The target is an acyl-coenzyme A thioesterase 13-like protein from the sea star Asterias, possibly a single domain of it.

Target sequence: MAASVAATTQAARQMLKMMMLANRFDSVTNKVNLISASAGQCRCEMTVEAEQTNMMGTLHGGFIATLVDSLTTVAIMTTPVGVPGVSVDLSVSYLKAAKIGEKITMDAEVTKVGKTLAFTTASLINANGDIVAQGKHIKHIAGKRLLLGEESS

The starting design is an 88-residue helical minibinder: MSERLERLLDEFVEAAKRGDEEGAYRIAKEAAKEANSFDGFMNFIVYALRSVKPNPEHLEVVKRALKRWLKEHGFTDEEADTFLNFLA

Folding the sequences together gives this model.
């Protein structure tokens, strides 16, 4: 049974809250607003603040990579897979600078769920519709416990 | 999930099967520290819920232990309940 968009959106907000609690780096998601989530998809927004920028005053590439990592993981967790899994590959293309004060919309999407891997993408888009960054994230989702213990019993 | 975290998961589930909510809670606290990450601890939580889901009594012990941890970390009763229900 698929959860409603409202229920999925609320669960995704709690996932971001958990990320703020567990993040071993500075919390990336504390200024991110979840707009909506559905199975395999989430949309967030943020306004670029000084602490998120490099010395040039533009959104730091490492911060962007962490956003891609976090939001694509949320997207996976909104599917029946349910678990965040473990990262296998994270790649980001940086296409345009974003400066302090700019509003960024972030879309993460699960493109494929295989037996052992989940494939996801994310895009960061500015208010003008320009793509600031694009990411891909592949996560291993088949825990031995999930596949062997739950399925075979 | 690390080998130690997997061992903690087994212990957590066994405590829940015994009805040992206090022991389960202590193991959850240790698991949160051991995981030291969102991915690790969320894997622990989801695997635990799904492992006991077929048995309502065990599931309730797991939920109460995890809810206690969540409430100590800023979740309200409603937030914790709806989150754990979604994840199960």
């Amino acid at each position: 049974m698929a959860a409603s968009v409202a229920a999925t959106t609320q669960a995704a907000r709690q996932m971001l809250k958990m990320m703020m609690l567990a993040n071993r780096f500075d919390s990336v998601t504390n200024k991110v607003n979840l707009i909506s989530a559905s199975a395999g998809q989430c949309r967030c927004e943020m306004t670029v603040e000084a602490e998120q920028t490099n010395m040039m005053g533009t959104l730091h590439g490492g911060f962007i990579a962490t956003l891609v990592d976090s939001l694509t993981t949320v997207a996976i967790m909104t599917t029946p897979v349910g678990v965040p899994g473990v990262s296998v590959d994270l790649s980001v293309s940086y296409l345009k600078a974003a400066k302090i004060g700019e509003k960024i919309t972030m879309d993460a999407e699960v493109t494929k769920v295989g037996k052992t891997l989940a494939f996801t993408t994310a895009s960061l888009i500015n208010a003008n519709g320009d793509i600031v960054a694009q990411g891909k994230h592949i996560k291993h989702i088949a825990g031995k416990r999930l596949l062997l213990g739950e399925e075979s019993s | 999930m690390s080998e130690r975290l997997e061992r903690l998961l087994d212990e957590f589930v066994e405590a829940a099967k015994r009805g040992d909510e206090e022991g389960a809670y202590r193991i959850a606290k240790e698991a949160a520290k051991e995981a030291n990450s969102f991915d690790g601890f969320m894997n622990f939580i989801v695997y635990a819920l799904r492992s006991v889901k077929p048995n309502p009594e065990h599931l309730e012990v797991v939920k109460r232990a995890l809810k206690r941890w969540l409430k100590e970390h800023g979740f309200t009763d409603e937030e914790a309940d709806t989150f754990l229900n979604f994840l199960a």

The site spans a methionine-rich target helix (Met15, Met18, Met19), nearby Met77, the loop from Pro80 to Gly85, and the C-terminal stretch beyond Lys139. Every structure and outcome here is computed, and nothing has been measured.

## Variant 1: Leu70→Gln + Glu79→Tyr

With Leu70→Gln + Glu79→Tyr in place, the binder is predicted to underperform the running best, here the starting design. Binder position 70, in helix 4, loses its faint contact with target Met18. In helix 5, Tyr79 keeps target Gln14 and reaches Gln10, but gives up the salt bridge to Lys17. Either edit could be responsible, and neither is kept.

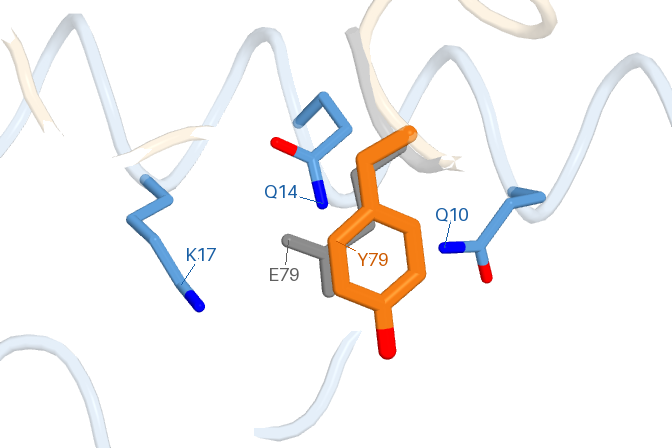
Glu79→Tyr beside target Gln10, Gln14 and Lys17, with the old side chain gray, the new one orange and target residues blue. Each close-up shows one of several predicted models, with close polar atoms joined by dashes; a bond that most other predictions lack is treated as absent in the text.

## Variant 2: Leu9→Phe

Status of Leu9→Phe: predicted affinity improved over the running best. In binder helix 1, leucine rests against target Arg145, whereas phenylalanine meets Lys144 and Leu148. Binder Asn43 also picks up target Leu147. The broader ring probably offers a better nonpolar seat for the target's C-terminal stretch. Phe9 is carried forward.

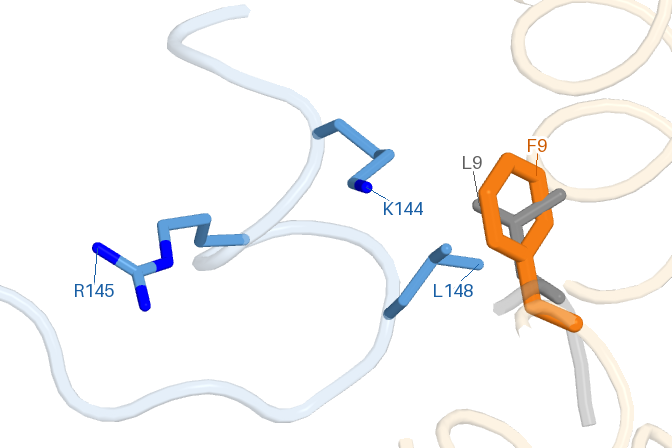
Leu9→Phe with target Lys144, Arg145 and Leu148.

## Variant 3: Leu87→Val

With Leu87→Val, predicted binding weakens. This helix 5 position goes from grazing target Met77 to grazing Met15, and binder Phe38 loses its own contact with Met15. The shorter, branched valine may fill the space beside these methionines less well. Leu87 stays.

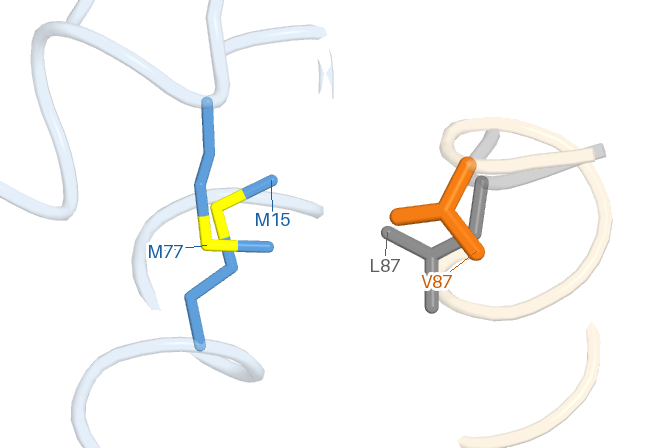
Leu87→Val with target Met15 and Met77.

## Variant 4: Phe41→Met

With Phe41→Met in place, the binder is predicted to roughly match the running best. In helix 3, phenylalanine sits against target Met18, which methionine only brushes, and binder Phe38 loses target Pro84. The position appears to tolerate another large nonpolar side chain, but the edit is not adopted.

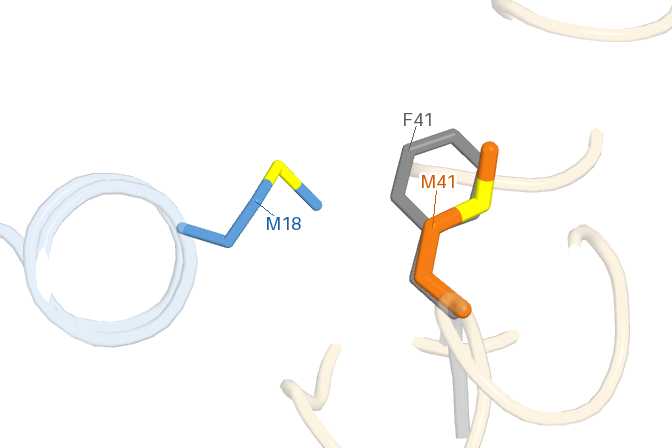
Phe41→Met with target Met18.

## Variant 5: Asp39→Ala + Glu79→Ser

Status of Asp39→Ala + Glu79→Ser: predicted affinity greatly diminished versus the running best. In the running best, Asp39 of helix 3 lies against target Pro84 and pairs with Lys139, while Glu79 pairs with Lys17. The edits remove both charges, and the binder can no longer be placed reliably, so its new contacts are unknown. Lost charge pairing is a plausible cause, though the two edits cannot be separated. Both are dropped.

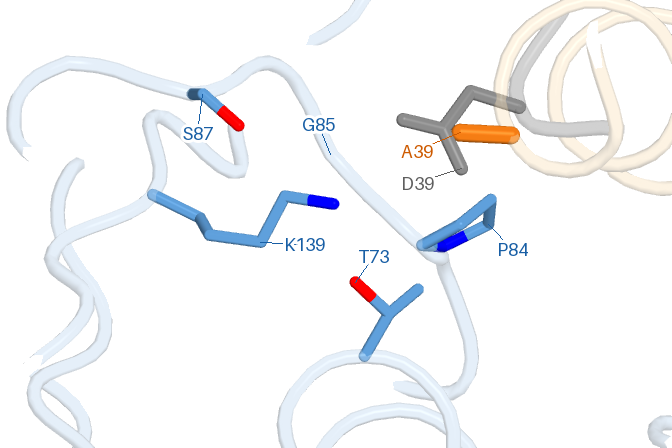
Asp39→Ala with target Thr73, Pro84, Gly85, Ser87 and Lys139.

## Variant 6: Asp39→Glu + Phe75→Tyr

With Asp39→Glu + Phe75→Tyr, modelled binding weakens. Glu39 keeps target Pro84 but loses the Lys139 salt bridge, and its charge lies near the like-charged target Asp69. In the loop after binder helix 4, Tyr75 replaces nonpolar contact with target Met18 by hydrogen bonds to the backbone of Gln14 and Met18.

Farther away, binder Tyr47 gains a hydrogen bond to the target's Gly143 backbone, but Phe9 loses target Lys144 and Leu148, and Phe41 loses Met18. The new hydrogen bonds apparently do not cover the losses. Neither edit is kept.

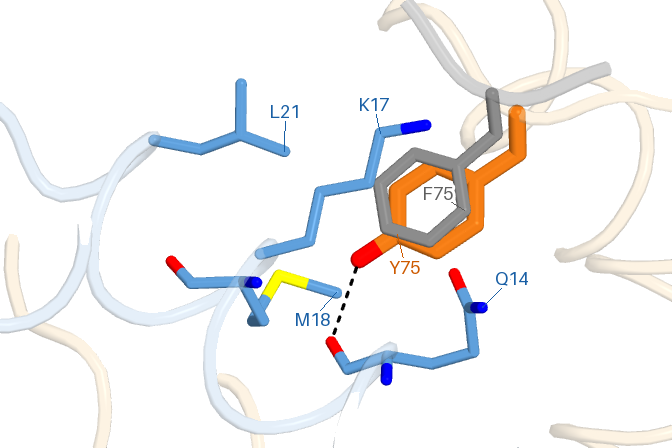
Phe75→Tyr with target Gln14, Lys17, Met18 and Leu21.

## Variant 7: Tyr47→Asp + Trp69→Val

With Tyr47→Asp + Trp69→Val in place, the binder is predicted to fall far below the running best. Tyr47 in helix 3 covers target Val83, Lys144 and Leu147, while aspartate reaches only Arg145. Trp69 in helix 4 covers target Met18 and Leu21, while valine makes no lasting contact. Binder Phe9, Phe38 and Asn43 also lose contacts. Removing two large rings probably strips packing from both sides of the site, and both edits are discarded.

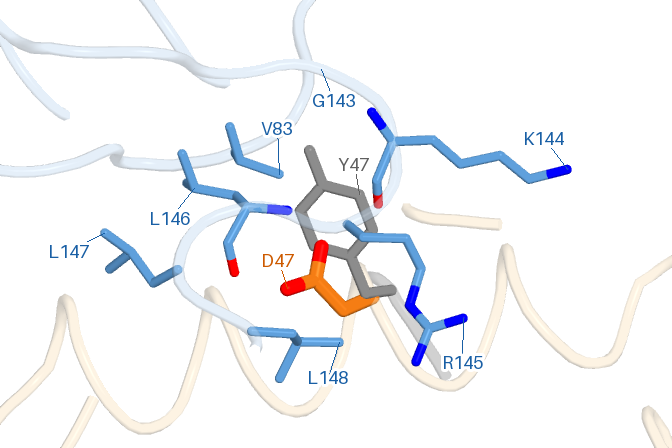
Tyr47→Asp with target Val83 and the stretch from Gly143 to Leu148.

## Variant 8: Phe38→Tyr

Status of Phe38→Tyr: predicted affinity diminished versus the running best. This helix 3 ring sits among target Met15, Met18, Met19, Met77 and Pro84, and tyrosine trades Met15 for Thr73. Binder Thr82 gains target Gln10, but Asp39 loses Pro84 and His73 loses Leu21. The added hydroxyl may be too bulky or polar for so greasy a patch. The edit is dropped.

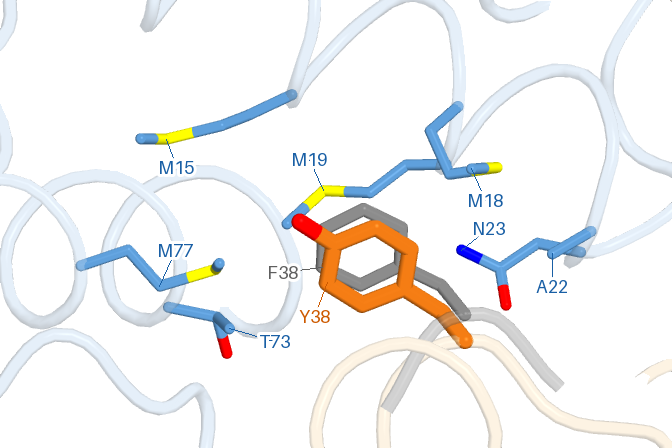
Phe38→Tyr with target Met15, Met18, Met19, Ala22, Asn23, Thr73 and Met77.

## Variant 9: Leu5→Ile + Glu79→Ala

With Leu5→Ile + Glu79→Ala, predicted binding holds about steady. In helix 1, Ile5 meets target Leu148 just as leucine does. Ala79 only skims target Gln14 and cannot pair with Lys17. That salt bridge therefore looks dispensable, which shifts suspicion in variant 5 toward the loss of Asp39. The running best is unchanged.

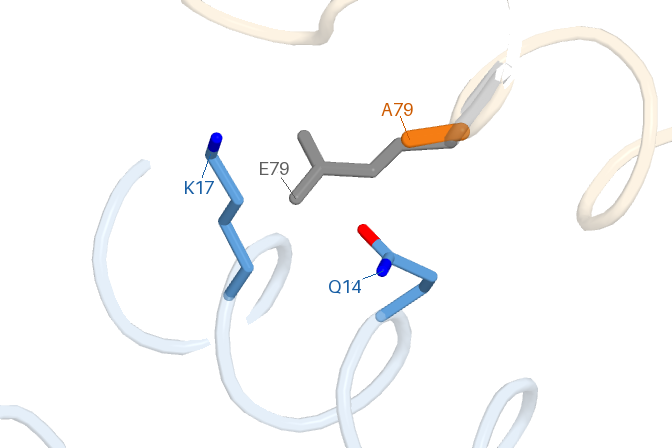
Glu79→Ala with target Gln14 and Lys17.

## Variant 10: Leu70→Met + Phe86→Glu

With Leu70→Met + Phe86→Glu in place, the binder is predicted to underperform the running best. Met70 brushes target Met18 much as leucine does. In helix 5, Glu86 keeps target Thr8 and Ala11 and hydrogen-bonds to the former, but gives up the ring's contacts with Ala3 and Met15. Binder Thr82 gains target Gln10, while Phe41 loses Met18 and His73 loses Leu21. A charge on a largely nonpolar surface is the likelier liability, although it is not tested alone. The pair is set aside.

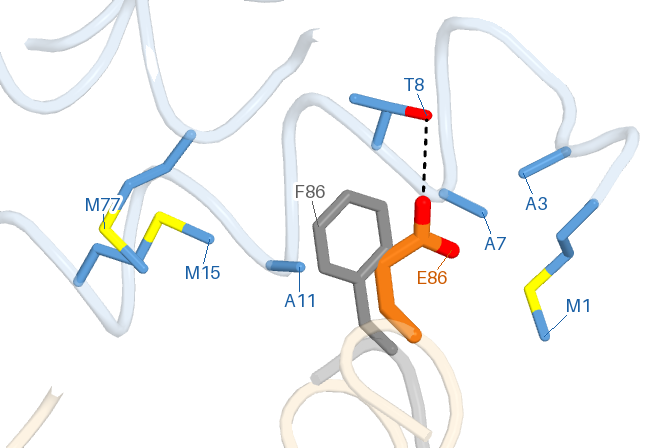
Phe86→Glu with target Met1, Ala3, Ala7, Thr8, Ala11, Met15 and Met77.

## Variant 11: Ser2→Asn + Phe38→Met

Status of Ser2→Asn + Phe38→Met: predicted affinity improved over the running best. At the start of helix 1, Asn2 adds target Glu150 to glancing contacts with Leu148 and Gly149. Met38 keeps target Met18 but leaves Met15, Met19, Met77 and Pro84 for Leu21 and Ala22.

Binder Met42 takes up target Met19 and Asn43 settles against Gly85. On the other hand, Phe41 loses Met18, His73 loses Leu21, and Asp39 comes close to target Asp69. A flexible methionine may let helix 3 seat more comfortably than a rigid ring does. Both edits are carried forward.

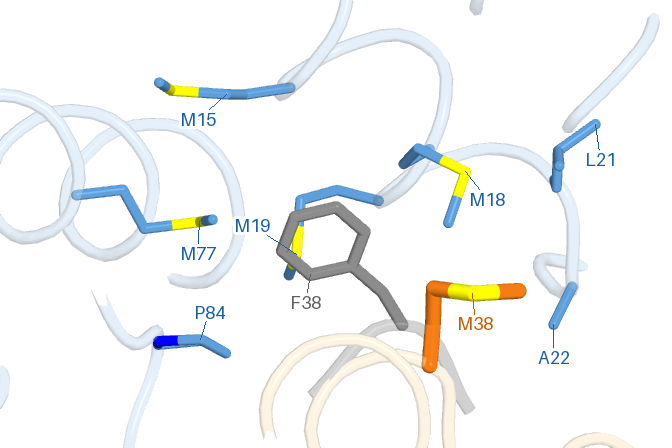
Phe38→Met with target Met15, Met18, Met19, Leu21, Ala22, Met77 and Pro84.

## Variant 12: Asn2→Ser

With Asn2→Ser, modelled binding holds about steady. Serine still grazes target Leu148 and Gly149, losing only the faint contact with Glu150. Since undoing this half of variant 11 changes little, that gain is best credited to Met38. The running best retains Asn2.

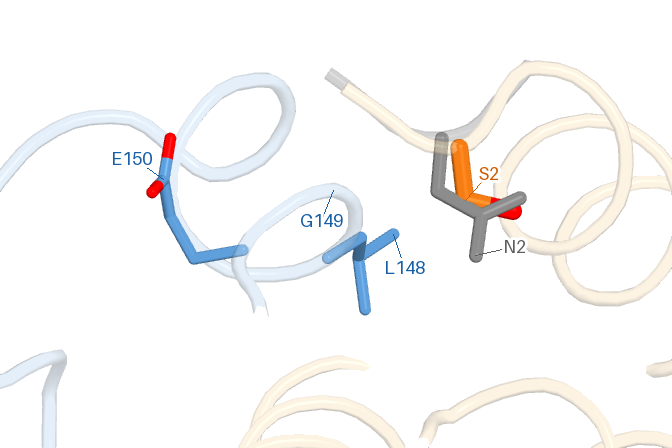
Asn2→Ser with target Leu148, Gly149 and Glu150.

## Variant 13: Asn2→Ser + Leu70→Met

With Asn2→Ser + Leu70→Met in place, the binder is predicted to outperform the running best. Ser2 now rests against target Gly149, and Met70 lies against target Met18, as Leu70 does in the running best. Serine alone is neutral, so the gain points to Met70, at least in this setting, though the contacts do not show why. Both edits are carried forward.

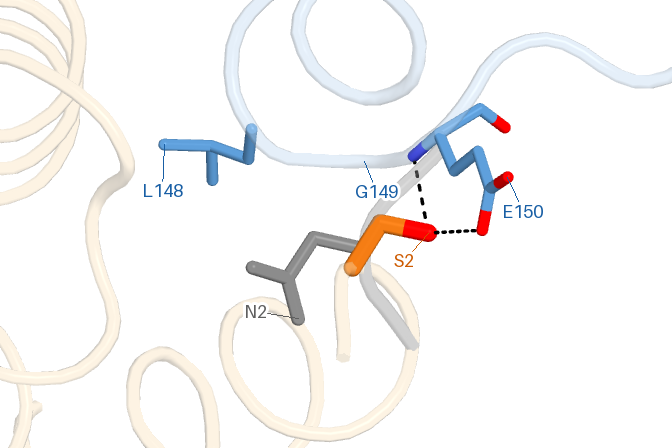
Asn2→Ser with target Leu148, Gly149 and Glu150.

## Variant 14: Glu79→Leu + Leu87→His

Status of Glu79→Leu + Leu87→His: predicted affinity greatly diminished versus the running best. Leu79 keeps target Gln14 without the Lys17 salt bridge. Leu87 by now sits against target Met15 and Met77, whereas histidine only skims them and Gly82. Binder Met42 gains target Met15, and Val46 loses Gly82. Given variants 3 and 9, a polar ring in place of Leu87 is the stronger suspect. Neither edit is kept.

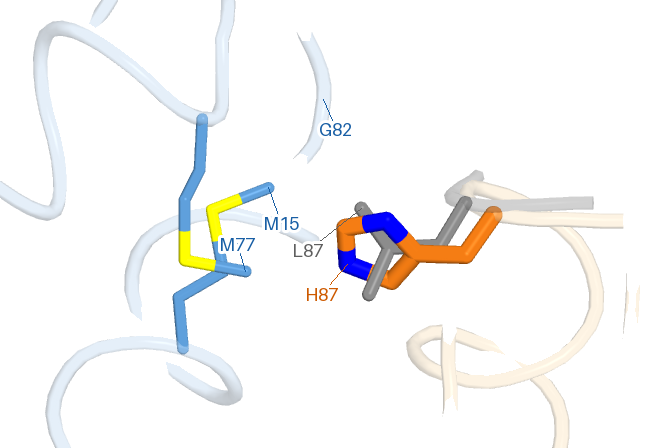
Leu87→His with target Met15, Met77 and Gly82.

## Variant 15: Leu5→Lys + Glu79→Asp

With Leu5→Lys + Glu79→Asp, predicted binding holds about steady. Lys5 keeps target Leu148, probably through its long carbon chain, and adds Gly149. The shorter Asp79 loses the salt bridge to target Lys17 but hydrogen-bonds to Gln14. Both positions again look permissive, and the running best stands.

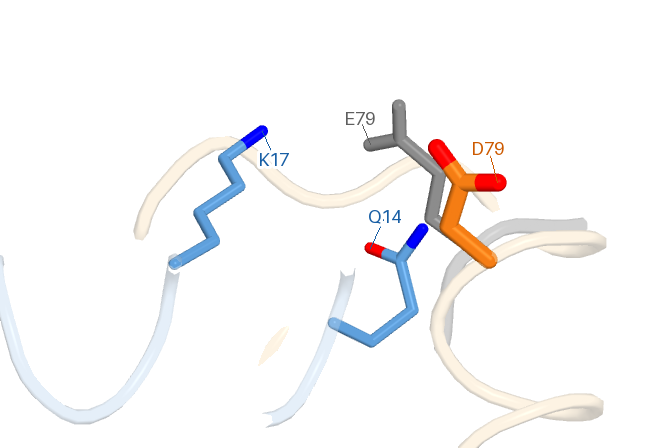
Glu79→Asp with target Gln14 and Lys17.

## Variant 16: Phe75→Leu

With Phe75→Leu in place, the binder is predicted to fall far below the running best. Leucine keeps target Lys17 and Met18 but no longer reaches Gln14, and binder Trp69 loses target Leu21. The flat ring probably both spans this face of the target helix and supports neighbouring binder side chains. Phe75 stays.

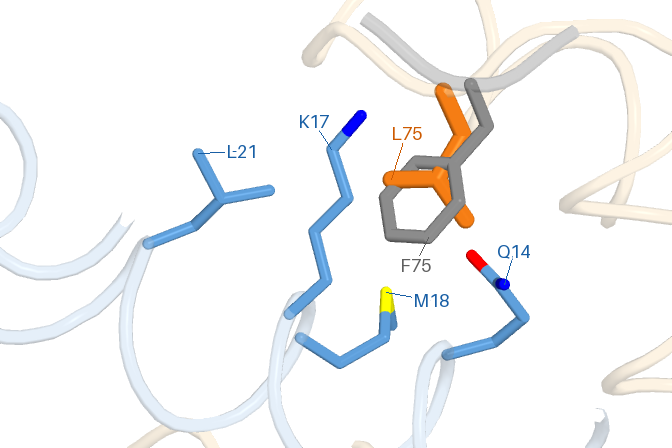
Phe75→Leu with target Gln14, Lys17, Met18 and Leu21.

## The final design

The overall best is variant 13, which differs from the start by Leu9→Phe + Phe38→Met + Leu70→Met. It is predicted to bind far better than the starting design, and its interface is modelled with confidence.

Final sequence: MSERLERLFDEFVEAAKRGDEEGAYRIAKEAAKEANSMDGFMNFIVYALRSVKPNPEHLEVVKRALKRWMKEHGFTDEEADTFLNFLA

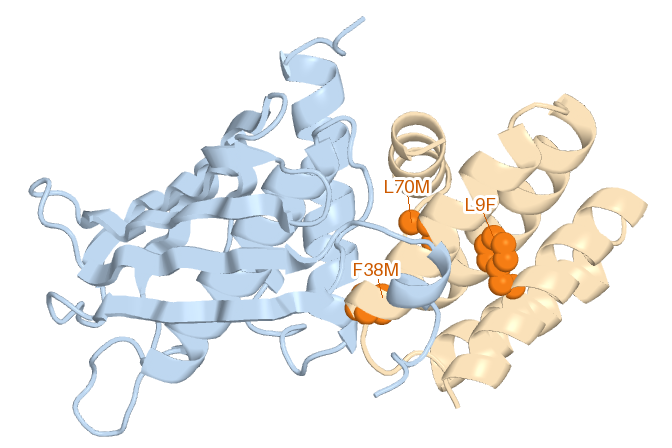
The whole final complex, with the target pale blue, the binder pale orange and side chains that differ from the start as orange spheres.

## What this target wants

The predictions favor broad nonpolar cover of the target's methionine-rich surface. Single edits support phenylalanine at binder position 75, leucine at 87 and methionine at 38. Met70 appears to help, while Met42 and Phe83 contact the same surface but are untested. Paired edits suggest keeping the rings of Trp69 and Phe86.

At the target's C-terminal stretch, the predictions favor binder Phe9 against Lys144 and Leu148, probably with Tyr47 alongside. Among the polar contacts, binder Asp39 paired with target Lys139 looks most worth preserving, although it is never edited alone. Binder Asn43 and Arg50, also untested, hydrogen-bond to the backbone of the target's Pro80 to Gly85 loop.

Binder positions 2, 5, 41 and 79 accept some substitutions with little predicted change. The things to avoid are shrinking the side chains at 75 and 87, adding a hydroxyl to the ring at 38 and, less certainly, altering Asp39 or trading nonpolar packing for polar groups at 47, 70, 75, 86 or 87.